# Side-chain replacements in a minibinder against a Psq helix-turn-helix protein

Target, from a helix-turn-helix, Psq domain protein of *Candidatus* Erwinia dacicola: MEKKMEYRKENKFAFDEVRKESFIRRLKSVIGERSIRAAAKEWGLSFSTLNNYITRGTEPSFVAMQAIAFAEGISLDWLAFGTDDSNMNHPNEGP

Starting minibinder, 64 residues: HLSRRQIERARRFARYVLEQGAAAGIPPPAPPIEDDPPAPPGTPTPNEVRLARELYERAERRLA

Co-folded model of the target and the binder:
């Protein structure tokens, strides 16, 4: 049974620090002016889980990424990879 | 913002994760587990199962 692309963990992210830093920067921009605790609560994550993504660069699971993208109404692909093939305005979650 | 198709896709993904957890005998924990152990490939962790349940419920609410 072939796994669906939806549940892929880290084939594309476990390769260098530049992409990790890029992800953390995107995630911080999505949090915006909220505290980490407030954002975690809105996303259904524990504080420790979200804090680890931000401070330690822990790779989020795909379900965590989906939960964040869903709650914020943003593209999962943009959140995960920073890519947007439409070249349209990205969702900005301003303060 | 998310289209209806994106919401349905999120629901399907959440259901898939719940099904994988159930097949592995992993119920969602009531509170999140702080020391969430790594899982074998294709198997969600207990916290992932809990999160998938919450995602499923939120998606269901949006589609109702």
């Amino acid at each position: 049974m072939e796994k669906k692309m939806e549940y892929r963990k880290e084939n594309k992210f476990a390769f260098d620090e530049v992409r990790k830093e890029s992800f953390i920067r995107r995630l911080k921009s999505v949090i915006g002016e909220r505290s980490i605790r407030a954002a975690a609560k809105e996303w259904g994550l524990s504080f420790s889980t979200l804090n680890n993504y931000i401070t330690r660069g822990t790779e989020p699971s795909f379900v965590a990424m989906q939960a964040i993208a869903f709650a914020e109404g943003i593209s999962l692909d943009w959140l995960a990879f920073g890519t947007d093939d439409s070249n349209m305005n990205h969702p900005n979650e301003g303060p | 913002h998310l289209s209806r198709r994106q919401i349905e896709r999120a629901r399907r993904f959440a259901r898939y994760v719940l099904e994988q957890g159930a097949a592995a005998g992993i119920p969602p924990p009531a509170p999140p587990i702080e020391d969430d152990p790594p899982a074998p490939p294709g198997t969600p962790t207990p916290n992932e199962v809990r999160l998938a349940r919450e995602l499923y419920e939120r998606a269901e609410r949006r589609l109702a």

The site comprises a largely nonpolar helical surface, formed by target Phe62, Val63, Ala64, Gln66, Ala67 and Phe70, and a neighboring loop around target Gly44. The binder presents Ile7, Ala10 and Phe13 from its first helix and Glu48, Leu51, Leu55 and Ala59 from its second, with a long loop joining the helices. All structures and binding changes described here are computational predictions, not observations.

## Arg9→Phe/Glu54→Trp

Set against the starting design, Arg9→Phe/Glu54→Trp is predicted to bind better. Binder Arg9 and Glu54 only graze target Glu6 and Gly44, respectively. Phe9 instead lies against target Phe62 and Gln66, while Trp54 covers target Trp43, Gly44 and Ala67. The rings probably bury more surface, although their contributions cannot be separated. Both enter the working design.

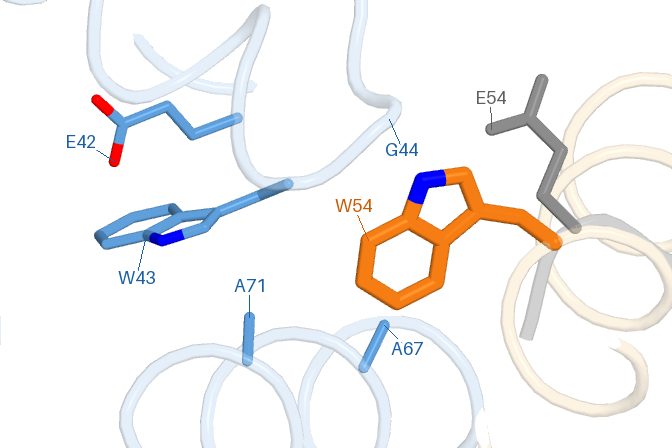
Glu54→Trp near target Trp43, Gly44 and Ala67, with the old side chain gray, the new one orange and target residues blue. Here and below, any dashes link polar atoms that lie close in one sampled model; the description keeps to bonds found in a majority of the models.

## Ile33→Glu/Pro46→Arg

For Ile33→Glu/Pro46→Arg, predicted binding is weakened relative to the working design. Neither original residue holds a steady contact. Glu33 merely brushes target Ser46 and Thr49, Arg46 finds no partner, and binder Leu51 loses target Ala67. Removing proline may disturb the second helix, and the candidate is dropped.

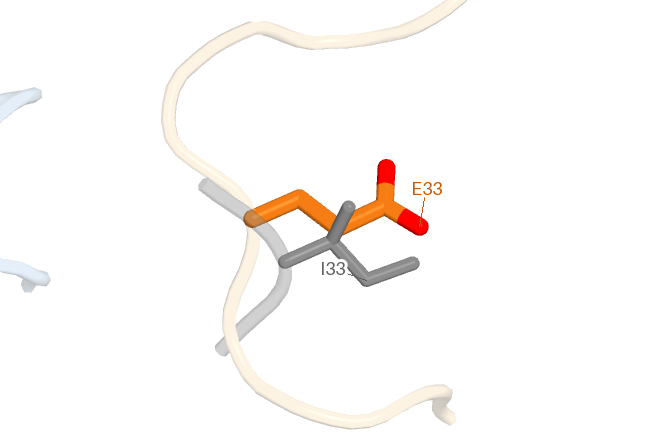
Ile33→Glu, with no target residue close enough to draw.

## Pro46→Arg/Arg58→Glu

Adding Pro46→Arg/Arg58→Glu should make binding much weaker. Binder position 46 remains unengaged, and Glu58 meets target Phe70 as arginine does. However, the binder shifts, separating its Ala10 from target Gln66 and its Leu51 from target Ala67. Arg46 is common to this rejected candidate and the previous one, which suggests a cost without proving it.

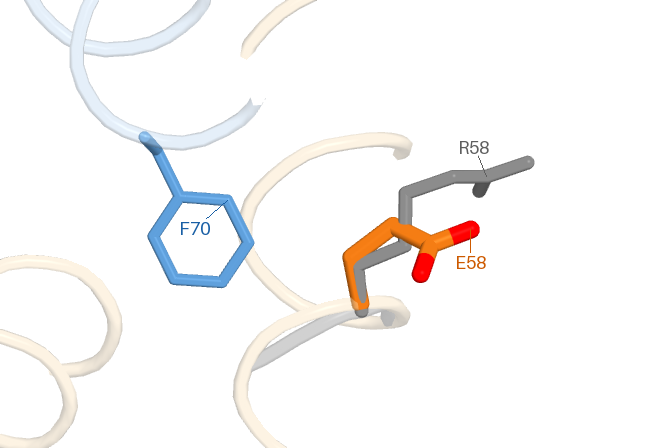
Arg58→Glu beside target Phe70, with the old binder superimposed on the new pose.

## Ala10→Val/Arg53→Lys

Compared with the working design, Ala10→Val/Arg53→Lys has inferior computed binding and is set aside. Binder Ala10 touches target Gln66 and Phe70, whereas Val10 keeps only the latter. Binder Phe9 also loses its packing with target Gln66, and position 53 stays off the interface. New second-helix contacts apparently do not compensate.

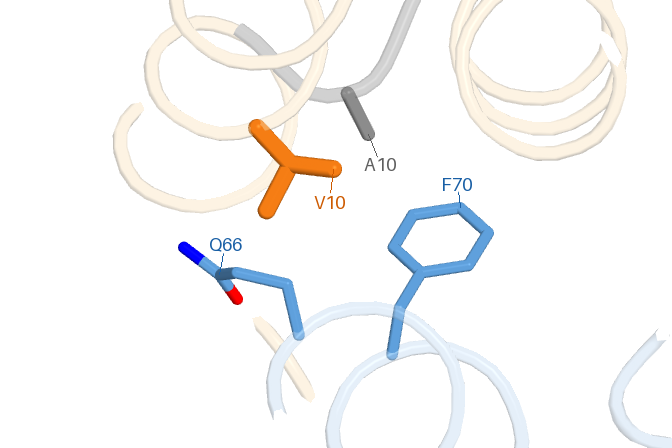
Ala10→Val beside target Gln66 and Phe70.

## Ala10→Val/Pro32→Glu/Arg58→Glu

With Ala10→Val/Pro32→Glu/Arg58→Glu, predicted binding improves. In the binder loop, Pro32 simply rests on target Ser46, but Glu32 hydrogen-bonds to that residue's backbone and side chain and to target Thr49. A carboxylate suits this cluster of donors. The pose changes, bringing binder Val17 onto target Val63, while Val10 loses target Gln66 and Glu58 only skims target Phe70.

Glu32 is the likeliest contributor, since its companions appear in earlier unfavorable candidates, but it is not tested alone. All three are carried forward.

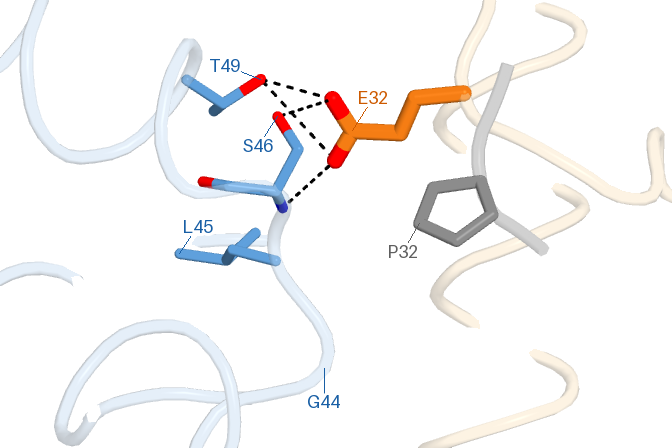
Pro32→Glu near target Gly44, Leu45, Ser46 and Thr49.

## Leu2→Phe/Glu34→Lys

Introducing Leu2→Phe/Glu34→Lys should leave binding about the same. Binder Phe2 keeps leucine's contacts with target Phe70 and Gly73 and adds target Ala69, to no evident benefit. Binder loop position 34 has no steady partner either way. Neither replacement is kept.

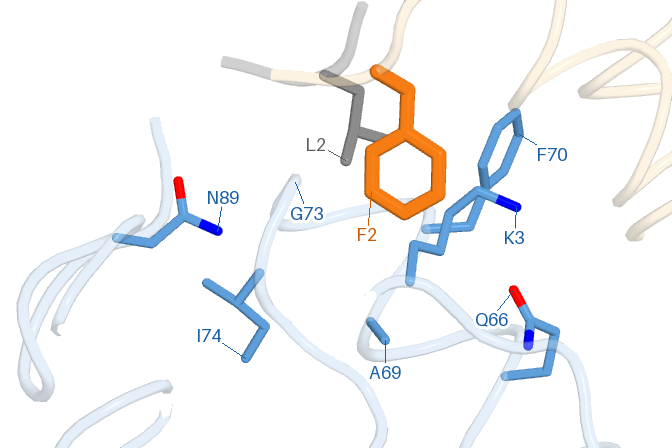
Leu2→Phe near target Ala69, Phe70 and Gly73.

## Glu48→Thr/Ala52→Met/Glu58→Trp

Against the working design, Glu48→Thr/Ala52→Met/Glu58→Trp is predicted to bind far worse and is discarded. Beforehand, binder Glu48 lies on target Ser61 and Val63, while Ala52 and Glu58 graze target Val63 and Phe70, respectively. Lost reach or added bulk could be responsible, but the candidate has no reliable pose from which to judge.

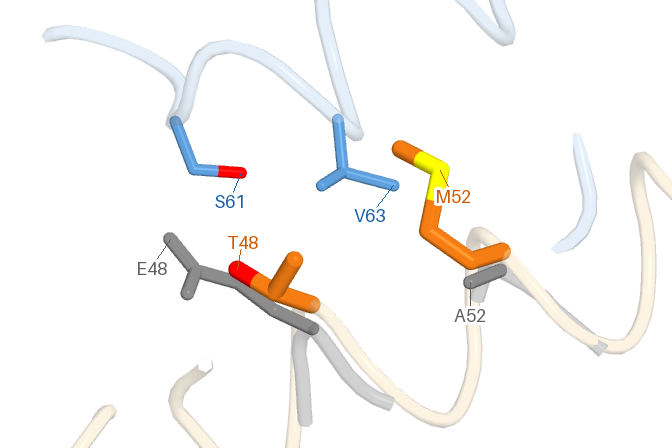
Glu48→Thr/Ala52→Met near target Ser61 and Val63, superimposed on the earlier design's pose.

## Phe9→Leu/Ala59→Met

For Phe9→Leu/Ala59→Met, computed binding is greatly weakened, and the pair is rejected. In the working design, Phe9 only brushes target Gln66, while Ala59 sits against target Phe70. Methionine may crowd that ring, although the candidate cannot be placed with confidence.

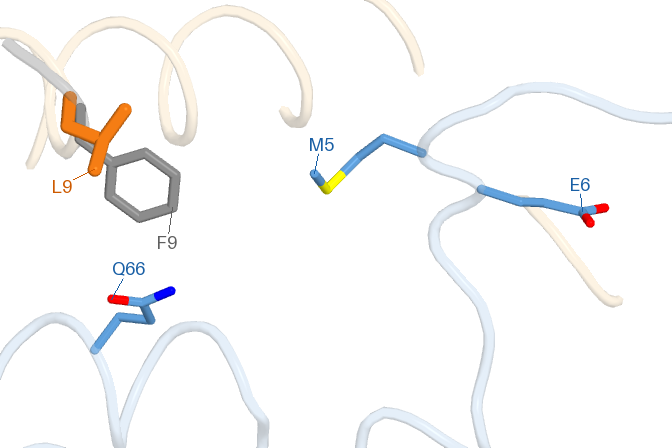
Phe9→Leu near target Met5, Glu6 and Gln66.

## Leu2→Gln/Arg62→Val

Adding Leu2→Gln/Arg62→Val should make little difference to binding. Binder Gln2 preserves leucine's packing and gains a hydrogen bond to the backbone of target Phe70. Val62 gives up arginine's bond to that backbone and most of its packing. The effects may cancel, and the working design stands.

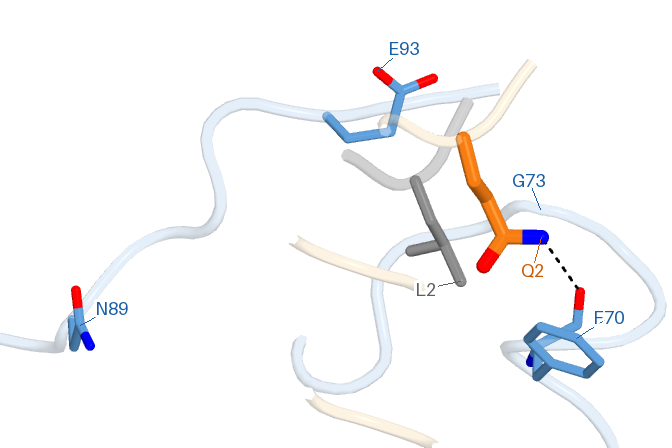
Leu2→Gln near target Phe70 and Gly73.

## Arg12→Met/Trp54→Ile

Arg12→Met/Trp54→Ile falls far below the working design in predicted binding. Binder position 12 has no steady contact before or after. Trp54 spans target Glu42, Trp43, Gly44 and Ala67, whereas Ile54 scarcely reaches the glycine, and the binder moves. Hydrophobicity without the broad indole ring seems insufficient, and the candidate is dropped.

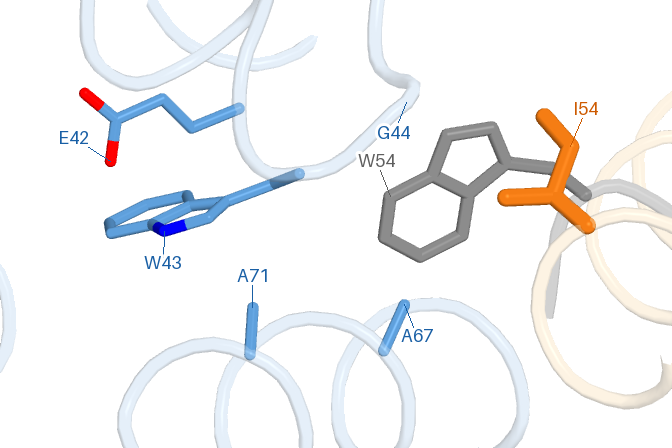
Trp54→Ile near target Glu42, Trp43, Gly44 and Ala67.

## Gln6→Phe/Glu32→Thr/Trp54→Arg

With Gln6→Phe/Glu32→Thr/Trp54→Arg, modelled binding weakens sharply. The shorter binder Thr32 loses the hydrogen bonds to target Ser46 and Thr49. Arg54 trades most of tryptophan's packing for backbone bonds to target Lys41 and Glu42. In the shifted pose, binder Phe6 gains target Leu76, apparently too little to offset these losses. None is retained.

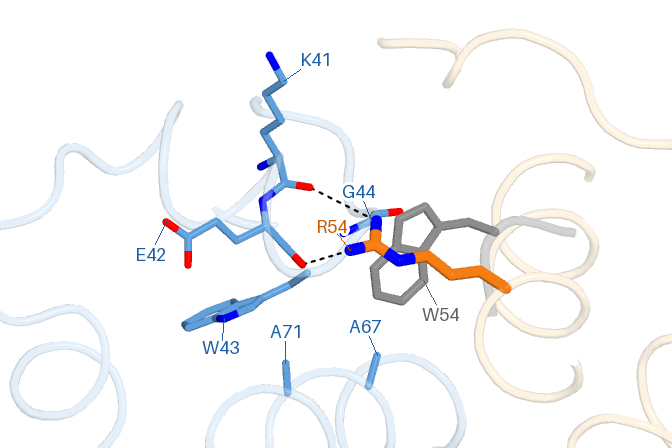
Trp54→Arg near target Lys41, Glu42, Trp43 and Gly44.

## Leu2→Gln/Ala59→Asp

Introducing Leu2→Gln/Ala59→Asp should make binding much weaker. Both original residues touch target Phe70, and the rejected candidate yields no dependable pose. Because Gln2 is tolerated in an earlier candidate, suspicion falls on Asp59, which would put a charge against the target's nonpolar ring.

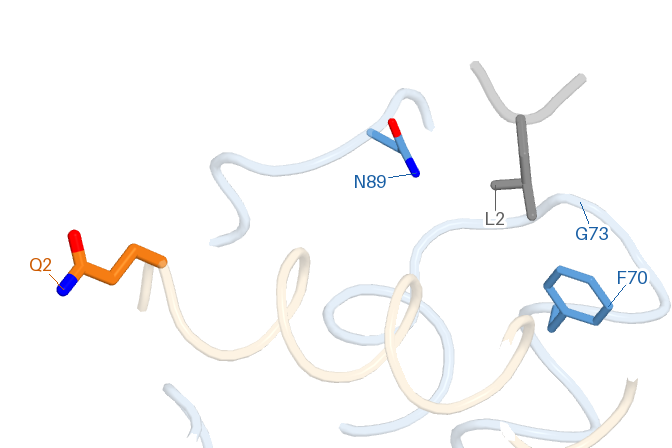
Leu2→Gln near target Phe70 and Gly73, overlaid on the earlier design's pose.

## Tyr16→Leu/Val17→Ala/Glu58→Tyr

Compared with the working design, Tyr16→Leu/Val17→Ala/Glu58→Tyr has far inferior predicted binding and is discarded. Binder Tyr16 has no steady partner, Val17 rests on target Val63, and Glu58 skims target Phe70. Alanine may leave a gap or Tyr58 may crowd the interface, but the new pose is too uncertain to tell.

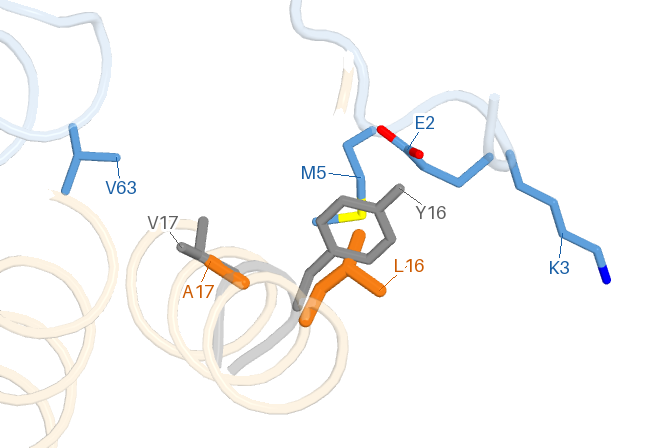
Tyr16→Leu/Val17→Ala near target Met5 and Val63, overlaid on the earlier design's pose.

## Leu51→His/Glu58→Lys

For Leu51→His/Glu58→Lys, predicted binding is essentially unchanged. Despite a shift in pose, binder His51 keeps leucine's contacts with target Gly44, Leu45, Val63, Ala64 and Ala67, adding backbone hydrogen bonds to target Trp43 and Gly44. Lys58 settles against target Phe70. The cost of burying a polar ring may offset the new bonds, and neither replacement is adopted.

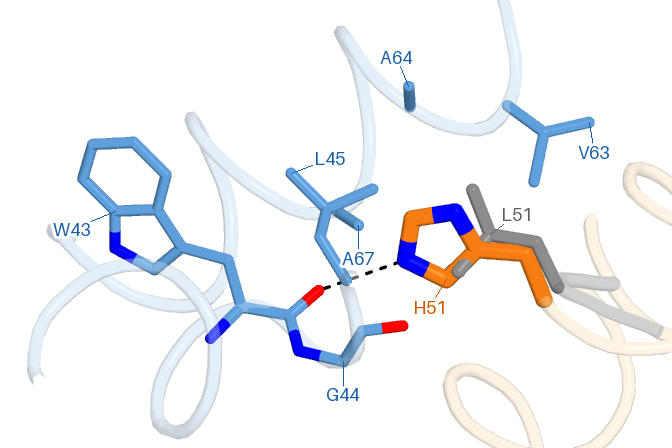
Leu51→His among target Trp43, Gly44, Leu45, Val63, Ala64 and Ala67.

## Pro31→Glu/Arg53→Lys

Adding Pro31→Glu/Arg53→Lys should make binding tighter. Neither binder position, in the loop and second helix respectively, steadily touches the target before or after, so contacts do not explain the gain. Both replacements join the working design.

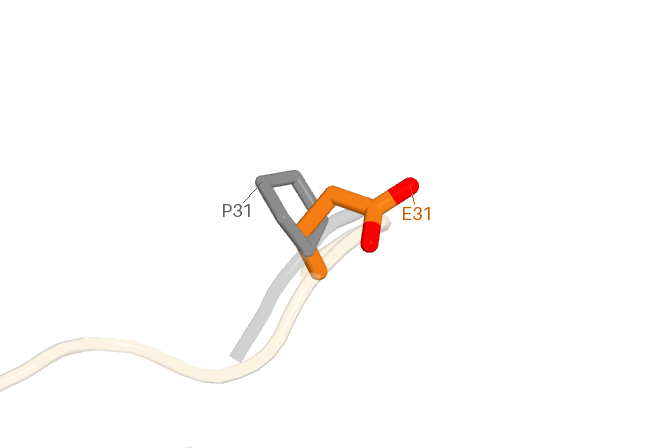
Pro31→Glu, with no target residue near enough to show.

## Phe9→Met/Leu51→Ser

Set against the updated working design, Phe9→Met/Leu51→Ser is predicted to bind worse. Binder Met9 loses a marginal contact with target Gln66. Of leucine's partners, Ser51 keeps only target Val63, probably leaving the space between the target's loop and helix underfilled. The pair is dropped.

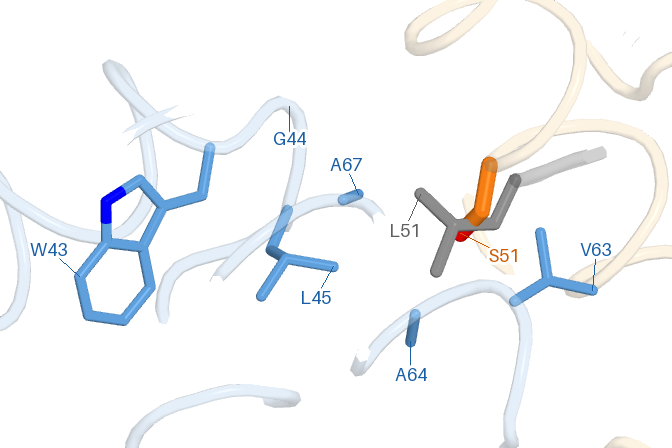
Leu51→Ser near target Gly44, Leu45, Val63 and Ala67.

## Leu2→Tyr/Leu55→Tyr

With Leu2→Tyr/Leu55→Tyr, computed binding is greatly weakened, and the working design stands. Binder Leu2 touches target Phe70 and Gly73, and Leu55 fits against target Gln66, Ala67 and Phe70. Since position 2 accepts phenylalanine, crowding by Tyr55 is the likelier cause, though no trustworthy pose confirms it.

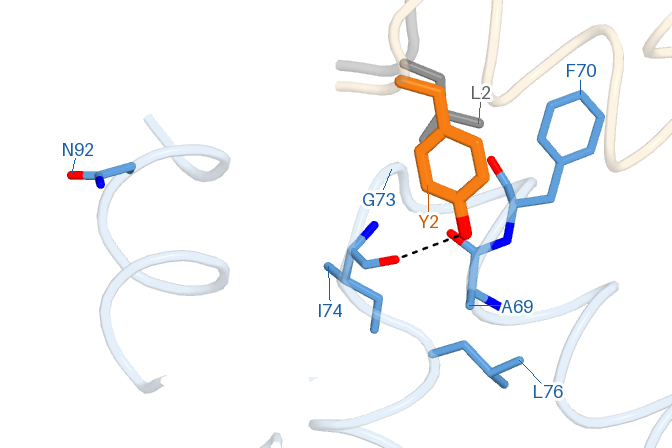
Leu2→Tyr near target Ala69, Phe70 and Gly73, superimposed on the earlier design's pose.

## Ile7→Val/Phe13→Leu

Introducing Ile7→Val/Phe13→Leu should weaken binding. Binder Val7 still reaches target Phe70, but Leu13 keeps only target Phe62, losing phenylalanine's contacts with target Val63 and Gln66. The smaller footprint plausibly explains the decline, and neither replacement is kept.

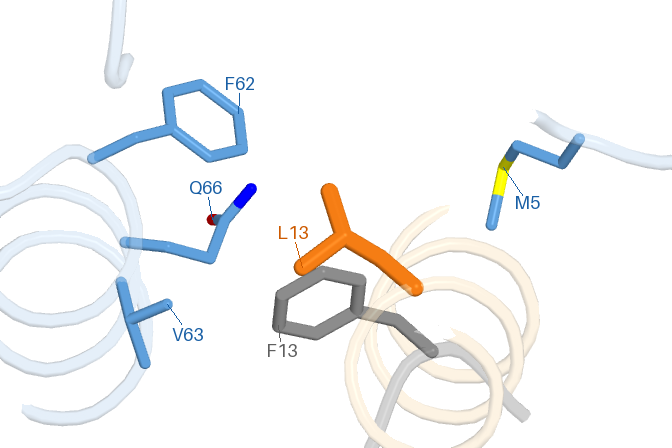
Phe13→Leu near target Phe62, Val63 and Gln66.

## The final design and the target's preferences

The best design carries Arg9→Phe/Ala10→Val/Pro31→Glu/Pro32→Glu/Arg53→Lys/Glu54→Trp/Arg58→Glu. It has a confidently modelled interface and is predicted to bind far better than the start.

Final sequence: HLSRRQIEFVRRFARYVLEQGAAAGIPPPAEEIEDDPPAPPGTPTPNEVRLAKWLYEEAERRLA

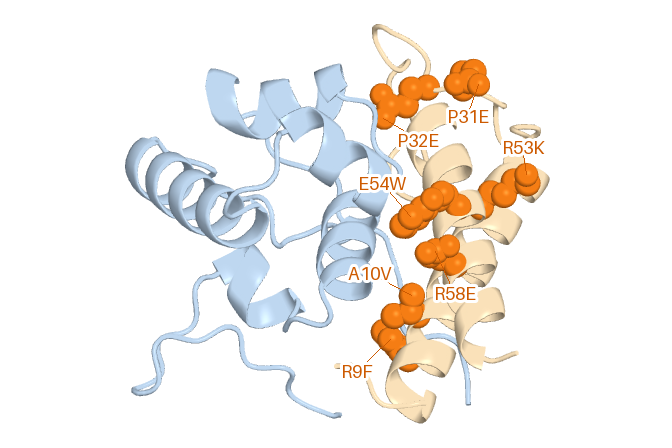
The final complex, with the target pale blue, the binder pale orange and side chains that differ from the start as orange spheres.

The predictions favor broad nonpolar packing beside a polar anchor, although each positional preference is inferred from combined replacements. On the binder, they favor tryptophan at 54 over target Trp43 and Gly44, phenylalanine at 13 across target Phe62, Val63 and Gln66, and glutamate at 32 reaching target Ser46 and Thr49. Binder position 51 appears to need a space-filling side chain, either leucine or histidine.

Around target Phe70, the predictions favor keeping binder Leu55 and the small Ala59, while binder position 2 tolerates varied chemistry. They argue against shrinking binder residues 13, 32 or 51, removing the ring at 54, placing tyrosine at 55, or adding bulk or charge at 59.